Mutations in a nanobody directed at an Imm33-like protein

The target was a bacterial Imm33-like domain-containing protein.

Target sequence: MNDWDSHVEKQKEICNDYDSLWKPINKDFKVGVSTDLNSDPLNGLRHNSEDGTTGWFIWSGEYEEREDFFKPLCAEHLLRIKPEVIKYLGLDIGFRFLIGKDNYQDVWFDKNVSEI

Starting nanobody, numbered sequentially along the chain: QLQLVESGGGLVQPGGSLRLSCEASGFSVSDNEGYWYRQAPGKQRELVAFINPTGRTHYADSVKGRFTISRDNAKNTVYLQMNSLRPEDTAIYYCVTTRFVPGKLLNYWGKGTPVTVSS

This is the structural model for those sequences.
Amino acid sequence: MNDWDSHVEKQKEICNDYDSLWKPINKDFKVGVSTDLNSDPLNGLRHNSEDGTTGWFIWSGEYEEREDFFKPLCAEHLLRIKPEVIKYLGLDIGFRFLIGKDNYQDVWFDKNVSEI
Amino acid sequence: QLQLVESGGGLVQPGGSLRLSCEASGFSVSDNEGYWYRQAPGKQRELVAFINPTGRTHYADSVKGRFTISRDNAKNTVYLQMNSLRPEDTAIYYCVTTRFVPGKLLNYWGKGTPVTVSS
């Protein structure tokens, strides 16, 4: 069973709903994640990437301005840790998402993230 | 100079109302998420509400139905209308946004506005 691919198929609907090109990531490449992803709310943004990274930064709860706030994680490990975010990871560079309780979700383009 | 300045806190009796304001300068509230957090003495800081750039809103369970977050883009201000206040709402309330700049995320916090609900 390949659970990653089932989540990737959901990415197309999210991208269509928010007018993003579908830009899937390599599941073996790194995302930056906060220590845990279980606080409210859950945030993500996609910045320009280099080889071996996806450009995604994902955090839950309050962001803290520390150099070690984000830790590298192979994106495929999100299947174990927080599978519900994978459907957003096909959004193009510059997109952000925010997920709250009770199926709250929002997605938007942030030009500051895209300007590099 | 990016700033968030809160106002509107104070002392109020249980069942009363307050409206908190968070005026932003140096960026547009319509382009950024806006959060209200609160911290009671001796407690961890907790999310109260947020509003996204698209105008969608979310509330912690403890305040649903009593608090309303909104914004006025012309005044570049985010509001928290707090109704049916209870003693457990006593806290310092903070307006917060997190912005991406090239290479890092930056928090912008107001200084906080204290709210005391007491008979």

All structures and binding effects described here were computed, not measured.

The first candidate carried F100G, which removed an aromatic side chain from CDR3. The starting nanobody had no reliable placement on the target, so the partners of its Phe100 were unknown. The mutation was predicted to destabilize the complex, and the starting sequence remained the parent. The variant could not be placed either, leaving no contacts to explain the result.

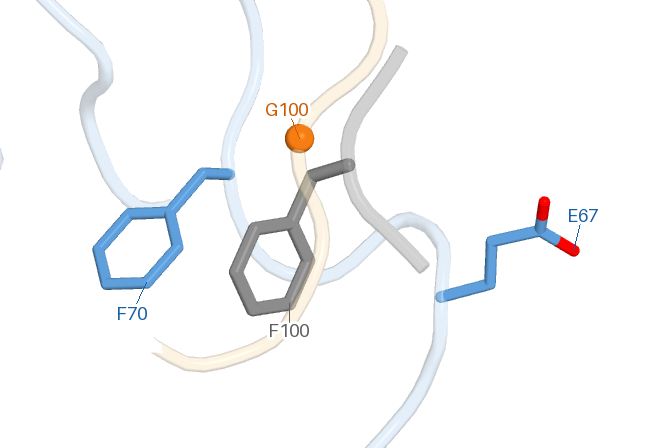
F100G near target Glu67 and Phe70, with the old binder laid onto the new pose, the old side chain gray, the new residue orange and target residues blue. Each close-up shows one of several predicted models, with close polar atoms joined by dashes; the discussion ignores those that don't recur across predictions.

The next candidate combined H58N in CDR2 with P102G in CDR3, again at positions without assignable contacts. The substitutions greatly enhanced predicted affinity, and this candidate became the parent. In the now well-defined complex, binder Asn58 hydrogen-bonded to the backbone of target Lys101 and rested against target Tyr104. Binder Gly102 had no consistent partner, although removing proline may have let CDR3 settle differently. Neither mutation could be credited alone.

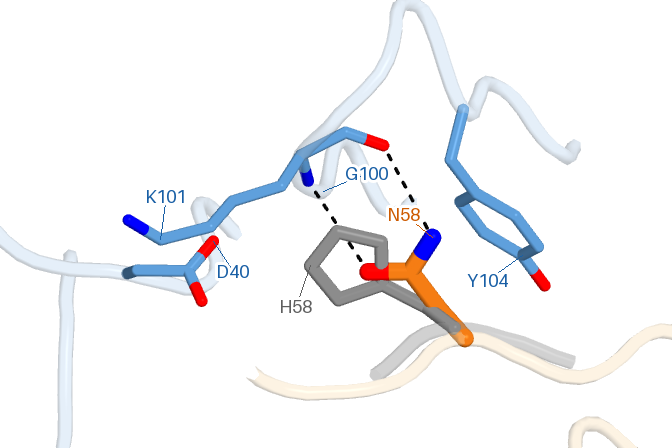
H58N with target Asp40, Gly100, Lys101 and Tyr104.

Y35W in CDR1 was paired with F100M. Binder Tyr35 had hydrogen-bonded to target Asn43, while binder Phe100 lay against target Leu45, His47, Asn112 and Val113. The pair appeared detrimental to modelled binding and was dropped. Tryptophan traded the hydrogen bond for contact with target Pro41 and Leu98, and methionine kept the phenylalanine's partners. The lost bond or the more flexible methionine may have outweighed a new salt bridge between binder Asp31 and target Lys111.

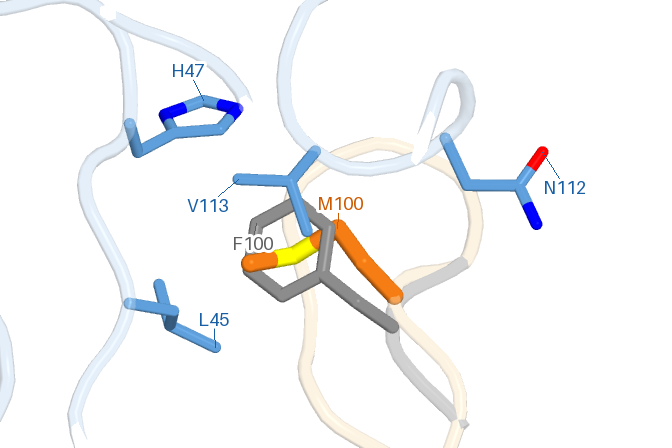
F100M with target Leu45, His47, Asn112 and Val113.

N107E changed a CDR3 asparagine that touched target Tyr63 and Glu65, hydrogen-bonding to the backbone of the former and, through its own backbone, to the latter. The computed outcome was a strongly destabilized complex, so the parent stayed. Glutamate lost the bond to Tyr63 and the packing against Glu65, and binder Arg56 lost its salt bridge to target Asp106. A longer side chain that could not donate a hydrogen bond probably fitted poorly beside this acidic loop.

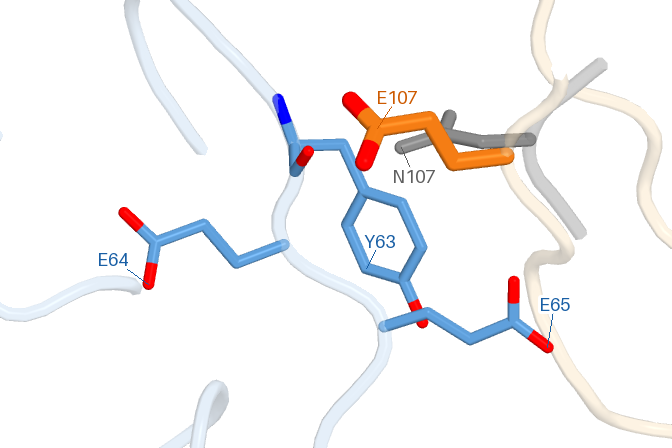
N107E with target Tyr63, Glu64 and Glu65.

P53G and R56F came together in CDR2. The proline had leaned on target Trp108, and the arginine had lain along target Tyr104 while pairing with the charge of Asp106. The substitutions sharply reduced predicted affinity and were not kept. No dependable binding geometry remained. A loosened loop or a rigid ring in place of arginine could have been responsible.

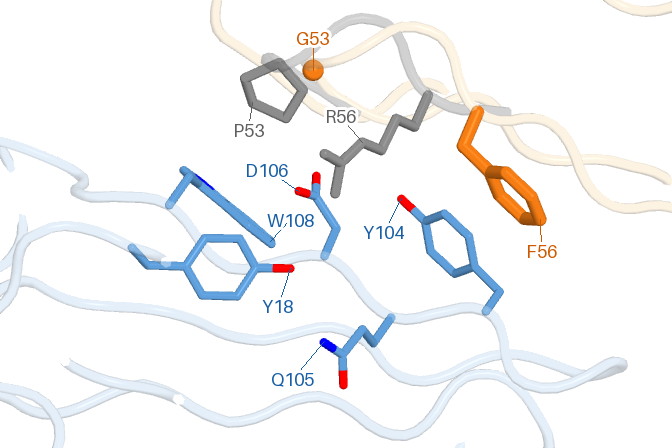
P53G and R56F with target Tyr104, Asp106 and Trp108.

T54Y replaced a CDR2 threonine that sat against target Asp106 and hydrogen-bonded to it. The mutation appeared highly detrimental to predicted binding and was set aside. The nanobody could no longer be positioned reliably. Tyrosine also has a hydroxyl, but carries it much farther from the backbone, so it probably could not reproduce this short-range contact.

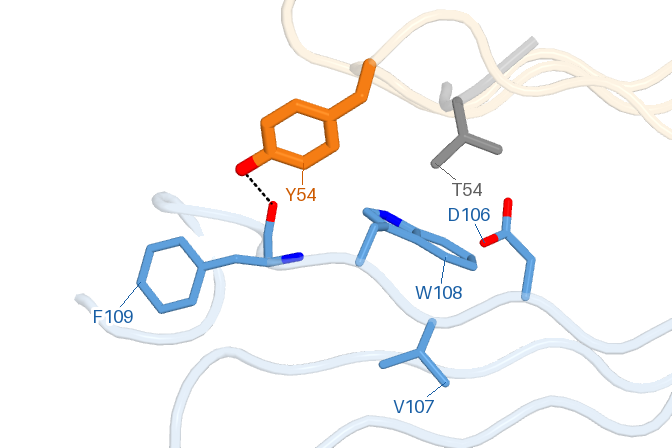
T54Y with target Asp106, Val107, Trp108 and Phe109.

Another candidate joined T57M in CDR2 to N107Y. Binder Thr57 had only grazed target Tyr104, whereas binder Asn107 held the target loop at Tyr63 and Glu65. The pair was predicted to destabilize the complex severely, and the parent was retained. The model gave no trustworthy contacts. A bulky ring in place of the closely engaged asparagine was a plausible cause, though methionine may have contributed.

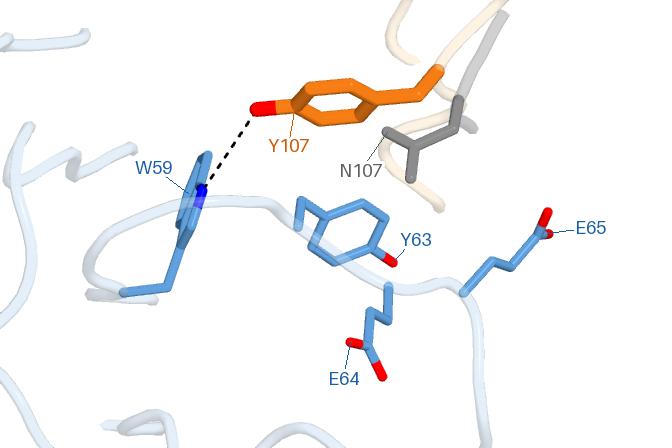
N107Y with target Trp59, Tyr63, Glu64 and Glu65.

L105Y altered a CDR3 leucine nestled among target Leu45, Trp59, Tyr63 and Phe70, with its backbone hydrogen-bonded to Tyr63. The substitution greatly reduced computed affinity and was discarded. The complex lost its defined arrangement, perhaps because this hydrophobic pocket could not accommodate a larger side chain with a polar tip.

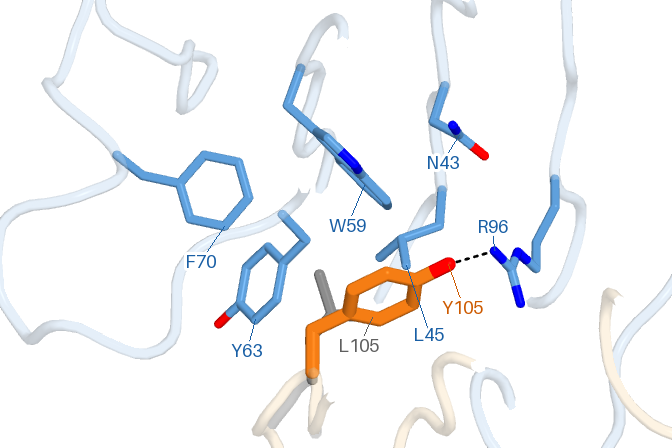
L105Y with target Leu45, Trp59, Tyr63 and Phe70.

F100H and N107R changed both the phenylalanine on the target patch around Leu45 and Val113 and the asparagine beside target Tyr63 and Glu65. Together they appeared very harmful to modelled binding and were not carried forward. No credible docking emerged. Histidine may have been too polar for its patch, or arginine too long for its site despite a charge complementary to the target loop.

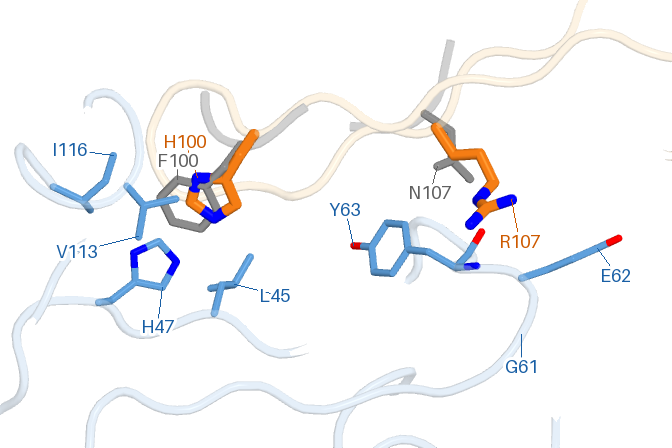
F100H and N107R with target Leu45, His47, Glu62, Tyr63 and Val113.

N52T replaced a CDR2 asparagine that hydrogen-bonded to target Tyr104 and Asp106 and touched Trp108. The predicted outcome was a much more stable complex, and this candidate became the parent. Threonine kept those interactions and added packing against target Leu98 and Asp106. Nearby, binder Arg56 gave up its salt bridge to Asp106 and gained a hydrogen bond from its backbone to Tyr104. Threonine probably suited this mixed surface because its hydroxyl served the polar partners while its methyl group met the nonpolar ones.

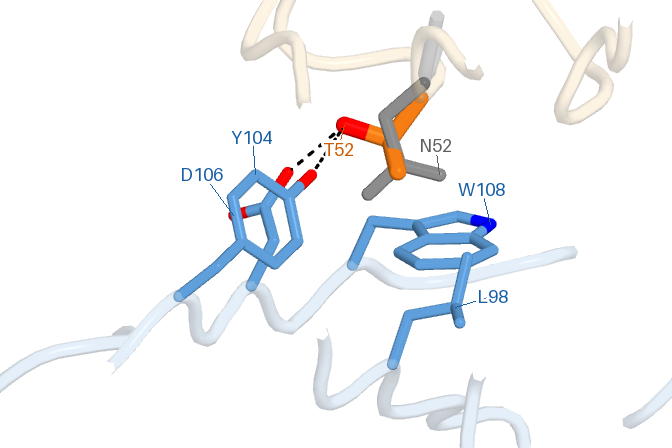
N52T with target Leu98, Tyr104, Asp106 and Trp108.

L105I put an isomer in place of the leucine in the pocket of target Leu45, Trp59, Tyr63 and Phe70. The substitution reduced predicted affinity, so leucine stayed. Isoleucine reached the same residues and kept the backbone hydrogen bond, but binder Thr98 lost contact with target Tyr63. Branching closer to the backbone may have disturbed the fit, suggesting that shape mattered here as well as hydrophobicity.

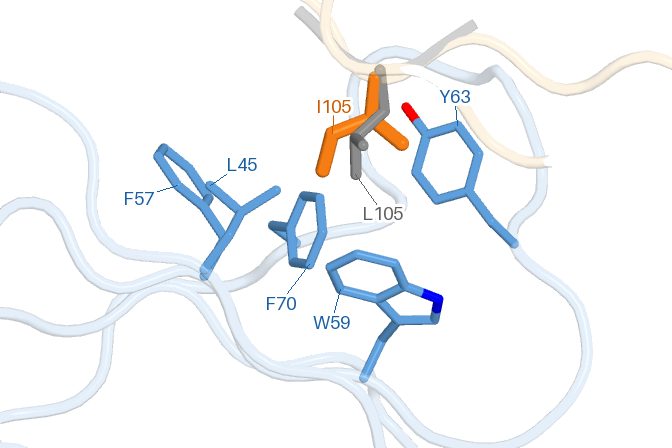
L105I with target Leu45, Phe57, Trp59, Tyr63 and Phe70.

E33V exchanged a CDR1 glutamate that formed a salt bridge with target Arg96. The mutation appeared beneficial to computed binding and was adopted into the parent. Valine settled against target Leu98 and Trp108, while binder Thr52 ceased to touch Leu98. Covering this nonpolar surface was probably worth more than the salt bridge, whose attraction would have been partly offset by the cost of stripping water from both charges.

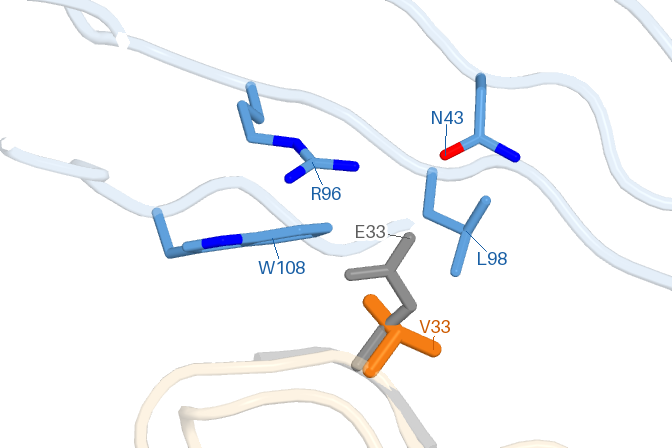
E33V with target Asn43, Arg96, Leu98 and Trp108.

L106S and N107D changed neighbours in CDR3. The leucine had merely brushed target Tyr63 and Glu65, to which the asparagine was hydrogen-bonded. The pair left the predicted stability of the complex essentially unchanged, and the parent was kept. Aspartate lost the bond to the Tyr63 backbone, but serine gained one to Glu65, and the backbone of binder Leu105 regained one to Tyr63. These bonds, or aspartate's shorter reach, might explain why an acid was tolerated here when glutamate had not been.

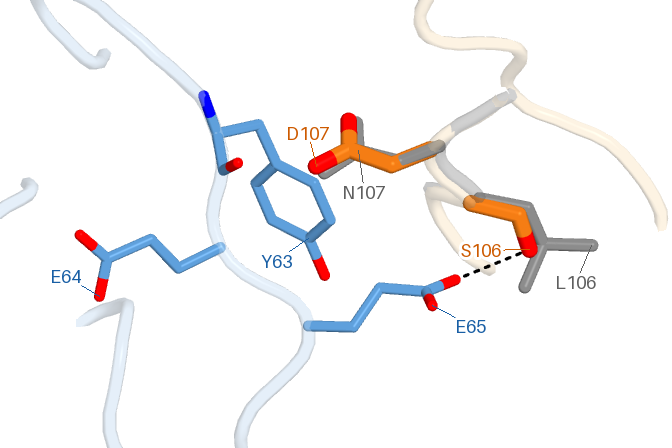
L106S and N107D with target Tyr63, Glu64 and Glu65.

R56Y replaced the CDR2 arginine that lay against target Tyr104 and Asp106 and bonded to Tyr104 through its backbone. The substitution lowered modelled affinity and was not retained. Tyrosine kept only the packing against Tyr104. Binder Asn32 gained a hydrogen bond to target Arg96, but binder Asn58 lost its bond to target Lys101, and binder Leu47 and Thr52 parted from target Asp40 and Trp108, respectively. The ring may have shifted CDR2 on the target's strands.

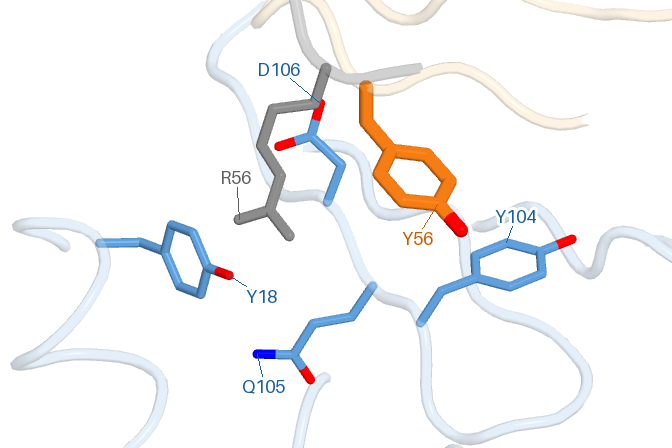
R56Y with target Tyr18, Tyr104, Gln105 and Asp106.

T52D was combined with N107G. The threonine had hydrogen-bonded to target Asp106 and touched Trp108, while the asparagine engaged target Tyr63 and Glu65. The mutations appeared detrimental to predicted binding, and the parent stood. Aspartate hydrogen-bonded to target Tyr104 but brought its negative charge close to Asp106, and glycine kept only the backbone bond to Glu65. Charge repulsion and lost packing could each have contributed.

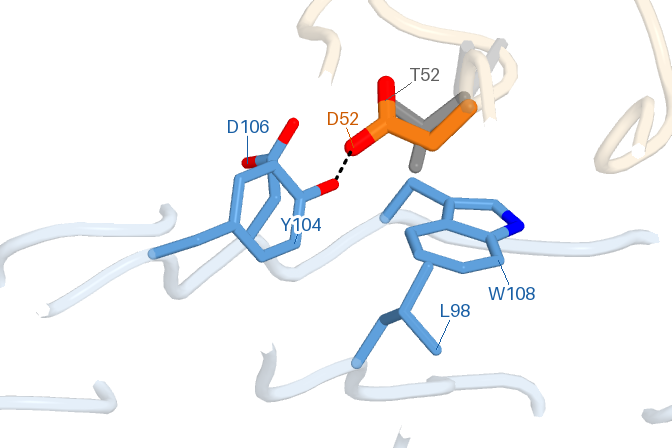
T52D with target Leu98, Tyr104, Asp106 and Trp108.

R56I placed a branched aliphatic residue where arginine had met target Tyr104 and Asp106. The computed stability of the complex was about the same, and the parent was kept. Isoleucine touched only Asp106. Several losses seen with tyrosine recurred, but binder Asn58 kept its hydrogen bond, binder Thr52 regained target Leu98, and the backbone of binder Thr54 bonded to Asp106. These adjustments may have compensated, and a positive charge seemed dispensable at this position.

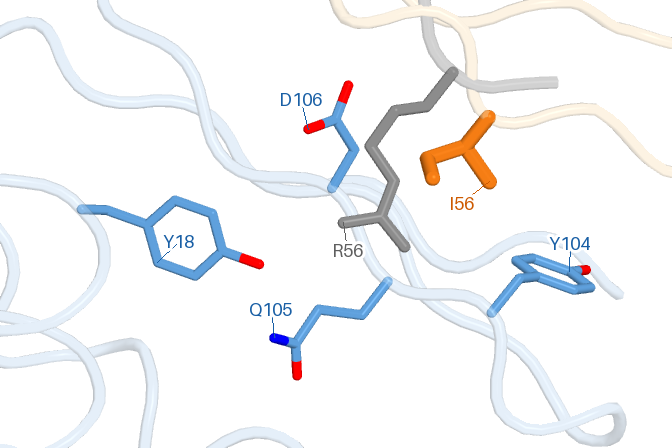
R56I with target Tyr18, Tyr104, Gln105 and Asp106.

The best design overall carried E33V, N52T, H58N and P102G. It was predicted to bind far better than the starting nanobody, through a confidently modelled interface.

Final sequence: QLQLVESGGGLVQPGGSLRLSCEASGFSVSDNVGYWYRQAPGKQRELVAFITPTGRTNYADSVKGRFTISRDNAKNTVYLQMNSLRPEDTAIYYCVTTRFVGGKLLNYWGKGTPVTVSS

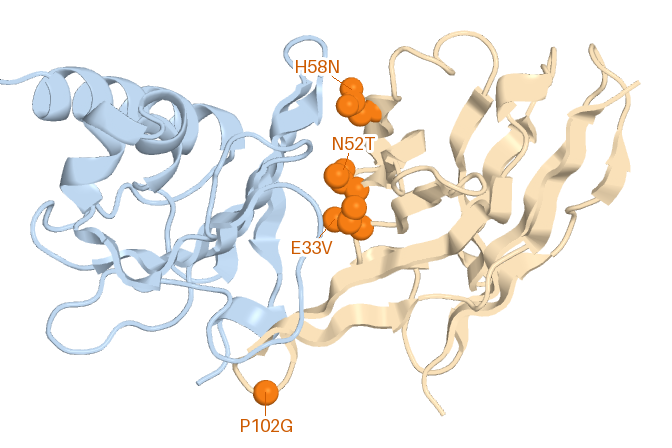
The final complex, with the target pale blue, the binder pale orange and the changes E33V, N52T, H58N and P102G as orange spheres.

On the target strands bearing Leu98, Tyr104, Asp106 and Trp108, the predictions favored compact binder side chains: a nonpolar valine at 33 and threonines at 52 and 54 to hydrogen-bond with Asp106. Binder Phe50 and Pro53 added packing, and binder Asn58, favored jointly with Gly102, reached the backbone of target Lys101. Position 56 accepted arginine or isoleucine better than tyrosine.

In CDR3, the predictions favored leucine at 105 for the pocket of target Leu45, Trp59, Tyr63 and Phe70, with phenylalanine at 100 on the adjoining patch and asparagine at 107 against the acidic loop. Aspartate at 107 was tolerated alongside serine at 106. Around these sites, binder Tyr35 bonded to target Asn43, and framework Arg45 and Lys64 paired with target Glu62 and Asp102, although the framework was never varied.

The clearest things to avoid, by these predictions, were tyrosine at binder positions 54 and 105 and glutamate at 107, with a smaller penalty for isoleucine at 105. An acid facing target Asp106 and bulky residues at 107 were also suspect, though they were seen only in combination with other mutations.